# Editing a minibinder against peptidase M15A

Target, bacterial peptidase M15A (possibly a single domain): MFGFGKLDWSDYPNFSADEFACSHCGKNKIKKELLDKLQELRTYLDFSFVISSGYRCSEHPAEIKKNTSGTHTQGIAVDILCRGDKAYKIITNAGDYGFTGIGVKQKGNDRFIHLDIASLSNGKVRPTVWSY

Starting binder, 88 residues: QEEEELEELEEFFKELLGYSPEEWRALVRFLVKHAEDEELWEANAYTYEMALEETGDERLAHKIMKVVDKFKGYTEKRRAFVRYLRRQ

Backbone model:
């Protein structure tokens, strides 16, 4: 409940570190600020979040072609597998919980919502919504 | 080409990401069974949902999805890995 600057996974009853680890390198550099906000949103919405991506190293396939450091590489983003009413609830509530970037992929067989807490200090113009 | 690289990939998941022997065996069976389904290798949500439906195990389904995610964009490595797993 306190833990400024120190990430203690026992503070996050609905998440574990392995869910956020980079699939490419195995490291997890997810930021405490992201987890704090994500846990509050998860608690409010009261359904399981399936995390497909959290931290991504700079050599991750999704990151290697980017000109600038991505929000996943900065440890301030998460992709949540969801569709239908769950995606709707996440999108319509995320801003109230401090999420500033919302990426929407809601067609086909790979539906997810990207959430991040970026600002200009992270090289991103926020708030914003985009689609994949 | 090298079997050593494929053994290192298996060790990556088992040692660094903490997949148990039981989880690894179930994952191998799943991937070998569904290896020819191209959507499995292209769509994380599809893979997660299929794995969850088949295994009934959310943690295992998530782990299967993470293995698939590592091979996105690396079709040759994916194929080599599947051949390696089949030799199990």
């Amino acid at each position: 409940m306190f833990g400024f600057g120190k990430l203690d996974w026992s503070d996050y009853p609905n998440f574990s570190a392995d869910e956020f680890a980079c699939s490419h390198c195995g490291k997890n550099k997810i930021k405490k600020e992201l987890l704090d906000k994500l846990q509050e949103l998860r608690t409010y919405l009261d359904f399981s979040f399936v995390i497909s991506s959290g931290y991504r190293c700079s050599e991750h396939p999704a990151e290697i072609k980017k000109n600038t450091s991505g929000t996943h590489t900065q440890g301030i983003a998460v992709d949540i597998l969801c569709r239908g009413d769950k995606a709707y609830k996440i999108i319509t509530n995320a801003g109230d919980y401090g999420f500033t970037g919302i990426g929407v992929k809601q067609k086909g067989n790979d539906r997810f919502i990207h959430l991040d807490i970026a600002s200009l200090s992270n090289g991103k113009v926020r708030p914003t919504v985009w689609s994949y | 080409q090298e079997e050593e690289e494929l053994e290192e990939l298996e060790e990556f998941f088992k040692e660094l990401l903490g997949y148990s022997p039981e989880e690894w065996r179930a994952l191998v069976r799943f991937l070998v069974k569904h290896a020819e389904d191209e959507e499995l290798w292209e769509a994380n949500a599809y893979t997660y949902e299929m794995a969850l439906e088949e295994t009934g195990d959310e943690r295992l389904a998530h782990k299967i999805m993470k293995v698939v995610d590592k091979f996105k964009g690396y079709t040759e490595k994916r194929r080599a890995f599947v051949r390696y797993l089949r030799r199990q």

The site consisted mostly of target loops: the stretch from A21 to G26, V50 to S52, P61, and the N109–D110 pair. Helical D18 and E19 and the strand residue L81 completed it. Binding was never measured; all structures and outcomes here are computed predictions.

## 1. F12L + D69S

The binder's F12 lay against the target's C25 and G26, while its D69 hydrogen-bonded to the target's S23. Shrinking both was predicted to be severely damaging. No reliable binding mode emerged, and either edit could have been responsible.

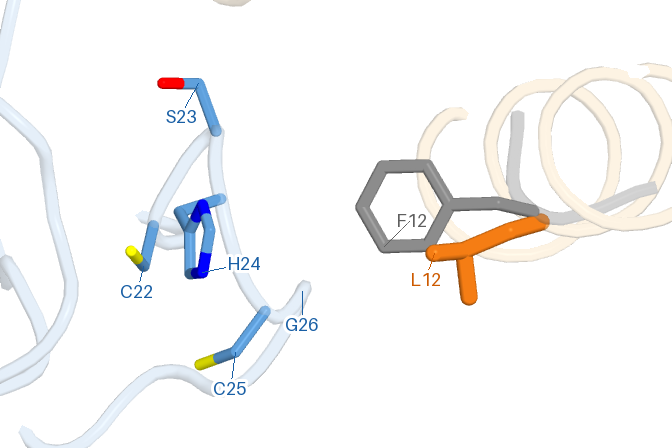
F12L overlaid on the earlier pose near target residues C22 to G26, with the old side chain gray, the new one orange and the target blue. Throughout, dashed lines are the polar contacts of just the one model drawn; the text follows the consensus of the predictions, so the two can differ.

## 2. K70Y

In helix 5, the binder's K70 hydrogen-bonded to the backbone of target H24. Tyrosine was predicted to be advantageous, and this mutant became the current lead. Y70 rested against H24, suggesting that a broad ring suits this histidine better than a flexible, charged chain.

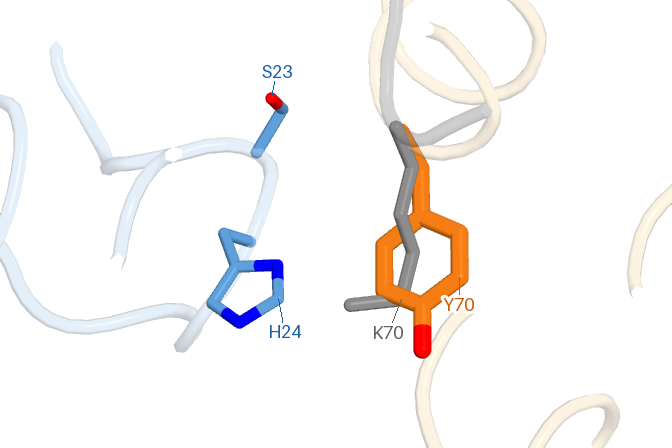
K70Y beside the target's S23 and H24.

## 3. F12Y + Y74E

F12 covered the target's C25 and G26, and the binder's loop residue Y74 touched target H24 and P61. The pair was predicted to be highly damaging. Y12 hydrogen-bonded to the target backbone from S23 to C25, but E74 left H24 and only grazed P61. The new bonds may not have repaid the lost aromatic packing.

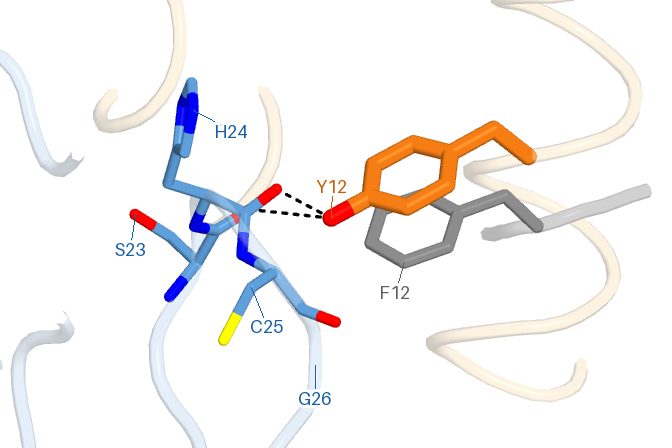
F12Y with target residues S23 to G26.

## 4. E39V + Y70L

The binder's E39 hydrogen-bonded to target N109, and Y70 leaned on target H24. Replacing them with aliphatic residues was predicted to be damaging. Both kept touching their partners, and binder E49 gained a salt bridge to target R83. Losing the hydrogen bond at 39, the ring at 70, or both probably outweighed that gain.

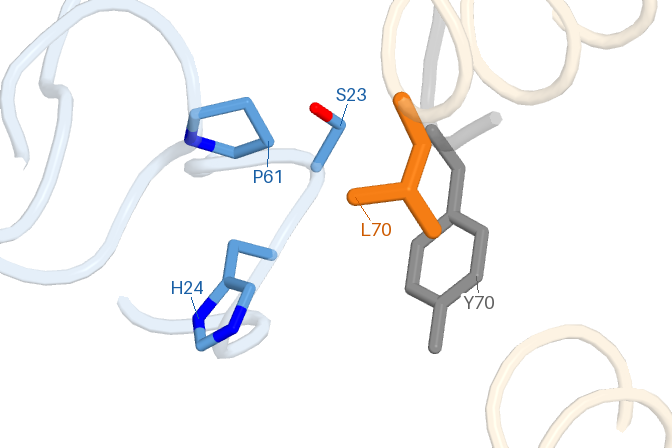
Y70L near the target's S23, H24 and P61.

## 5. F12L + A43T

F12 sat against the target's C25 and G26, and the binder's A43 against target D110. The predicted effect was severely damaging, leaving no dependable pose. Both mutants containing F12L had now behaved this way, which cast suspicion on leucine without isolating it.

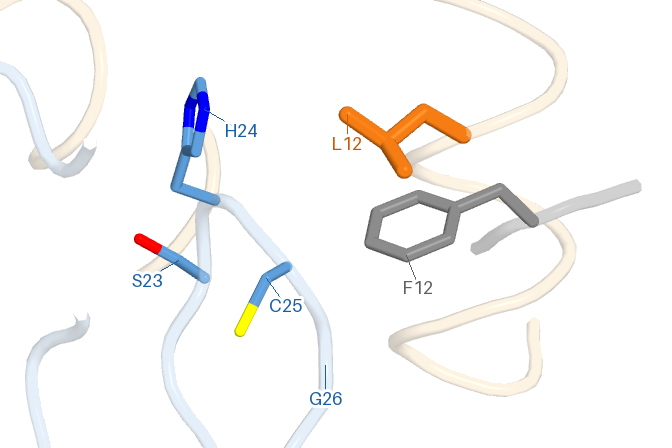
F12L alongside target residues S23 to G26.

## 6. N44Y + D69S

The binder's N44 bonded through its backbone to target D110, and D69 both touched and hydrogen-bonded to target S23. This mutant was predicted to be damaging. Both hydrogen bonds survived, but S69 no longer packed against S23, and binder Y48 left target L81. Looser packing may explain the decline.

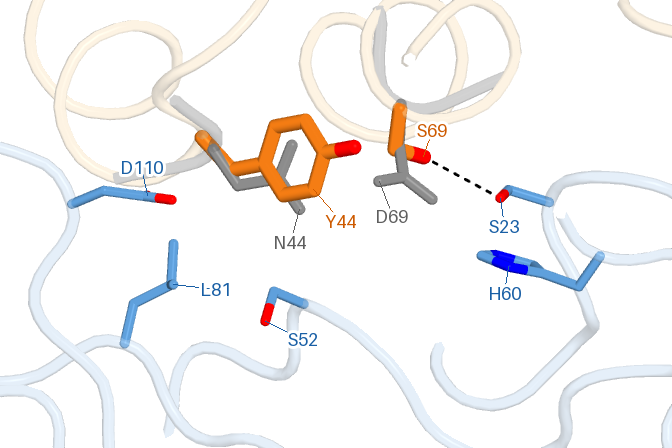
N44Y + D69S among the target's S23, S52, H60, L81 and D110.

## 7. E42Y

The binder's E42, in helix 3, only brushed target D110. Tyrosine here was predicted to be damaging. It made equally little contact, so the interface offered no clear explanation.

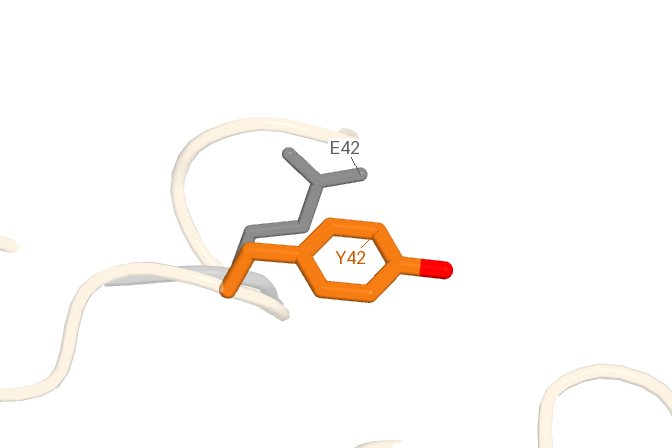
E42Y, with no target residue close enough to draw.

## 8. Y46F + D69R

The binder's Y46 packed against target N109, and their backbones shared a hydrogen bond; D69 engaged target S23. Together the edits were predicted to be very damaging, and the binder found no convincing placement. A long, positive arginine may fit poorly beside S23, although the missing tyrosine hydroxyl could also have mattered.

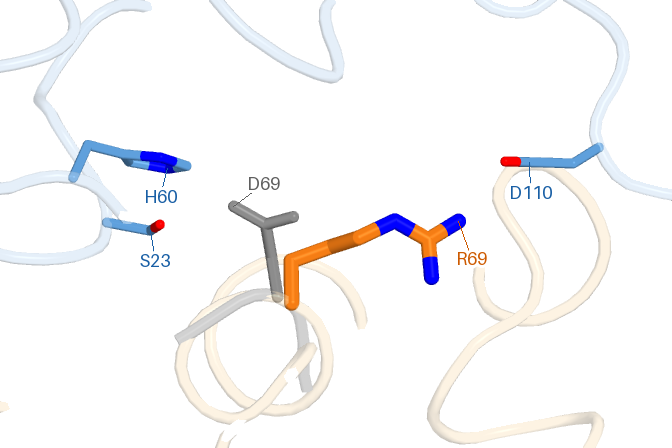
D69R overlaid on the earlier pose near the target's S23, H60 and D110.

## 9. H62F + Y84R

The binder's H62 touched target E19 and hydrogen-bonded to the backbone of target I51, whereas Y84 in helix 6 made no lasting contact. The combination was predicted to be advantageous and became the current lead, retaining K70Y.

F62 stayed against E19 without the hydrogen bond, and R84 remained off the interface. Binder K66 switched its hydrogen bond from the target's A21 backbone to that of S52. A larger, nonpolar ring may fill the space at 62 better, but the two edits were not separated.

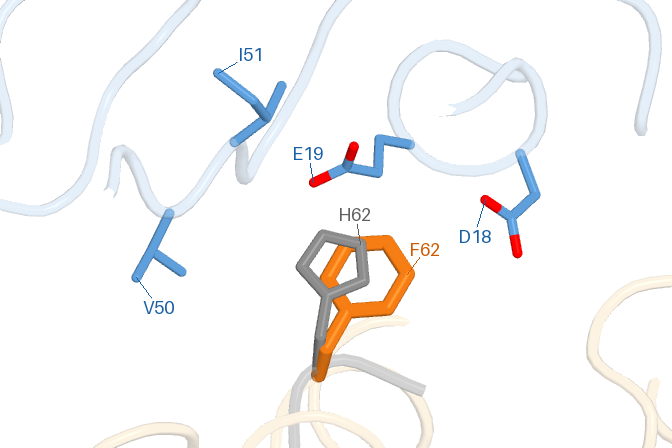
H62F beside the target's D18, E19, V50 and I51.

## 10. E39G + M65Q + Y70L

E39 bonded to target N109, the binder's M65 lay on target S52 and L81, and Y70 met target H24. The triple mutant was predicted to be severely damaging. No trustworthy pose remained, perhaps because three separate contact points changed at once.

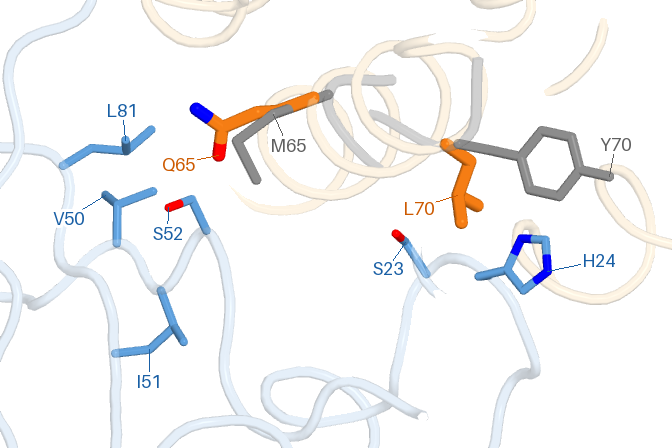
Y70L and M65Q overlaid on the earlier pose near the target's S23, H24, V50 to S52 and L81.

## 11. E15A + L17V + Y19M

None of these binder residues, in helix 1 and the following loop, touched the target consistently. Changing them was predicted to be advantageous, and all three were carried into the current lead.

V17 just reached target D18, while A15 and M19 stayed out of contact. F62 added packing on target D18, K66 returned to the target's A21 backbone, and binder L16 left target G26. The benefit may have been indirect, through a shift in how the helices sat.

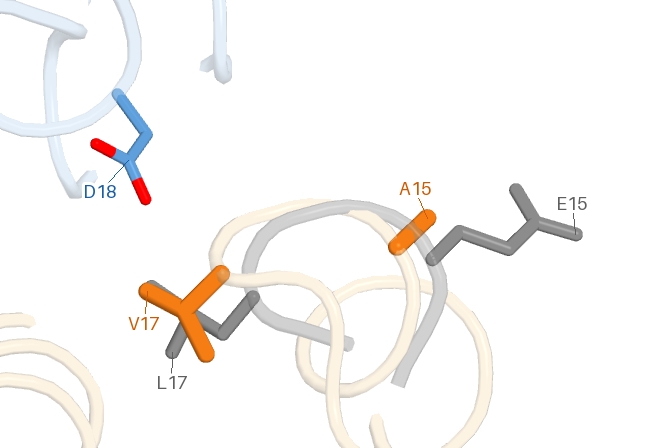
L17V and E15A with the target's D18.

## 12. Y48M + F62Y

The binder's Y48 covered the target's hydrophobic V50 and L81, and F62 lay against target D18 and E19. These edits were predicted to be highly damaging, with no credible docking. Methionine may have covered the hydrophobic patch less well, or the added hydroxyl at 62 may have lacked room.

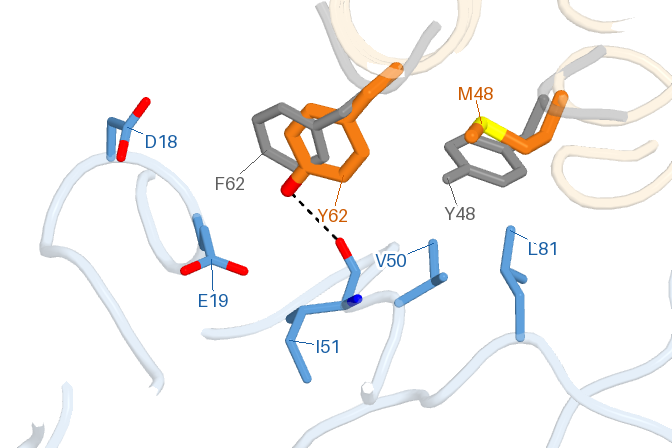
F62Y + Y48M near the target's D18, E19, V50, I51 and L81.

## 13. F62H + M65R

F62 contacted the target's D18 and E19, and M65 its S52. The prediction was severely damaging, and the pose became uncertain. Histidine at 62 had supported a pose in earlier designs, so a bulky, charged arginine at 65 was the likelier culprit.

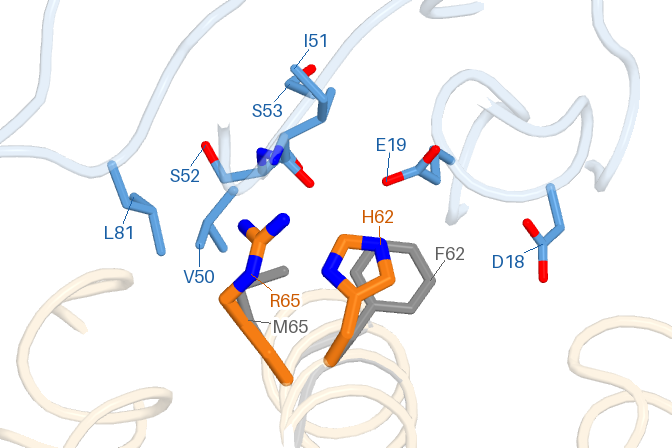
M65R + F62H overlaid on the earlier pose near the target's D18, E19, V50 to S53 and L81.

## 14. F62L

This edit alone replaced the ring lying against target D18 and E19. Leucine was predicted to be damaging. L62 only skimmed the target's E19, V50 and I51, suggesting that hydrophobicity was not enough and that phenylalanine's size and flat shape mattered.

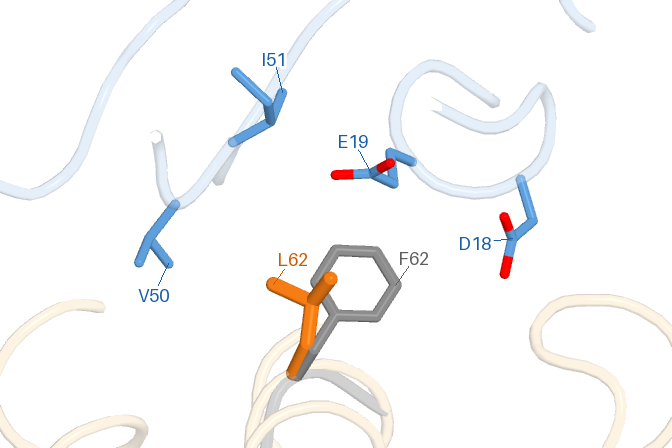
F62L beside the target's D18, E19, V50 and I51.

## 15. M65L

M65 rested on target S52. Leucine was predicted to be tolerated, with essentially no change, and the current lead kept methionine. L65 preserved the contact; binder N44 and K66 gained packing on target S52 and S23, respectively, while binder A45 left target L81. Either medium-sized nonpolar side chain apparently served.

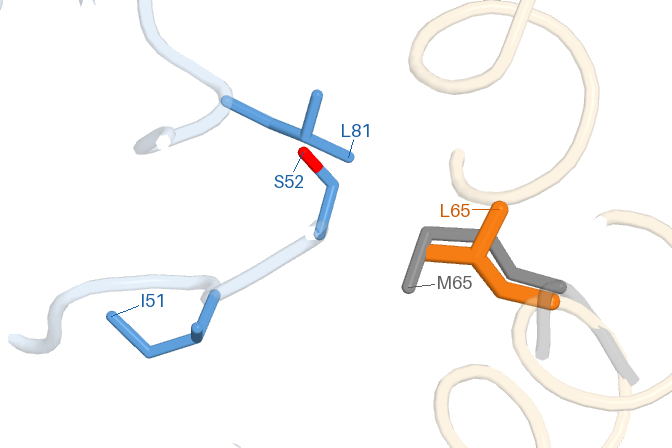
M65L with the target's I51, S52 and L81.

## 16. Y46I + R59V

Y46 held target N109, and the binder's R59 formed a salt bridge with target D18. Swapping in two branched residues was predicted to be very damaging, and no reliable pose was found. Valine cannot form that salt bridge, and isoleucine may have disturbed the backbone pairing at 46.

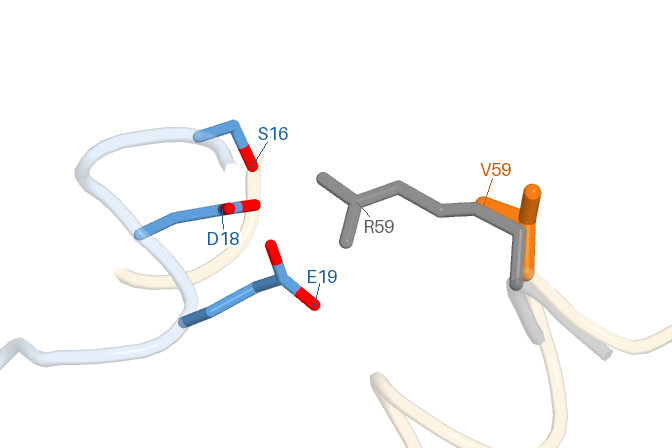
R59V overlaid on the earlier pose near the target's S16, D18 and E19.

## 17. N44H + Y46Q

N44 and Y46 bonded through their backbones to target D110 and N109, respectively. This pair was predicted to be highly damaging. Yet both bonds persisted, H44 reached target S52, and Q46 added a hydrogen bond to N109. The contacts did not explain the drop.

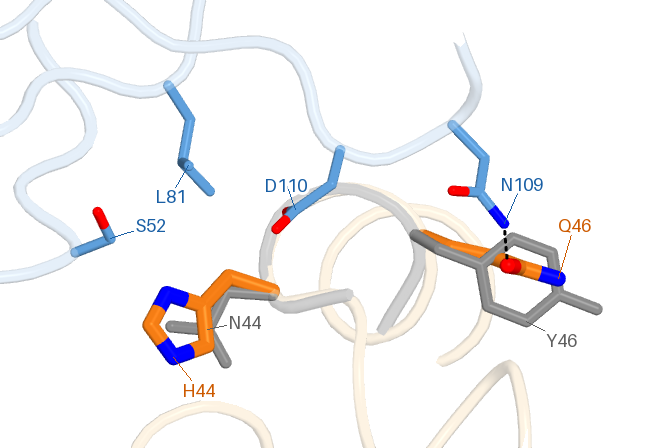
N44H + Y46Q among the target's S52, L81, N109 and D110.

## The resulting design

Mutant 11 was the best overall, carrying E15A + L17V + Y19M + H62F + K70Y + Y84R. It had a confidently modelled interface and was predicted to be far better than the starting binder.

Its sequence: QEEEELEELEEFFKALVGMSPEEWRALVRFLVKHAEDEELWEANAYTYEMALEETGDERLAFKIMKVVDYFKGYTEKRRAFVRRLRRQ

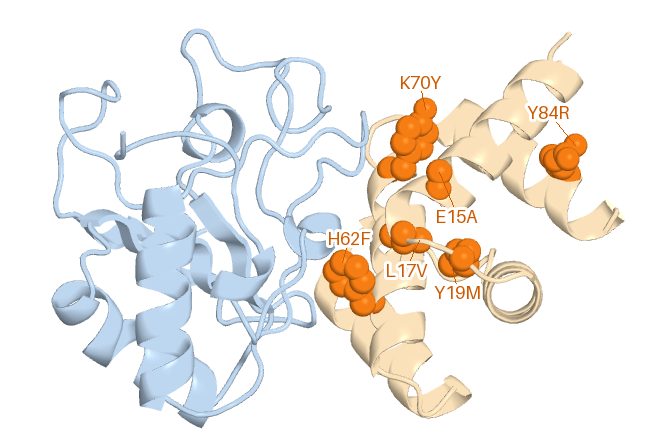
The whole final complex, with the target pale blue, the binder pale orange and the side chains that differ from the start as orange spheres.

## What this target wants

The predictions favor aromatic packing, most clearly binder Y70 against target H24 and binder F62 against target D18 and E19, each supported by a single-edit comparison. At 65, they favor methionine or leucine against target S52.

Evidence from combined edits also favors keeping binder F12 on target C25 and G26, Y74 on target H24 and P61, and Y48 on target V50 and L81. The polar anchors to retain are binder R59 to target D18, D69 to target S23, E39 to target N109, and the backbone bonds from binder residues 44 to 46 to target N109 and D110, preferably with N44 and Y46 intact.

The predictions argue against leucine at 62 and tyrosine at 42 and, less certainly, against leucine at 12, glutamine or arginine at 65, and any of the tested replacements for Y46. Extra hydrogen bonds alone were a poor guide, since mutants that gained them could still be predicted to fare much worse.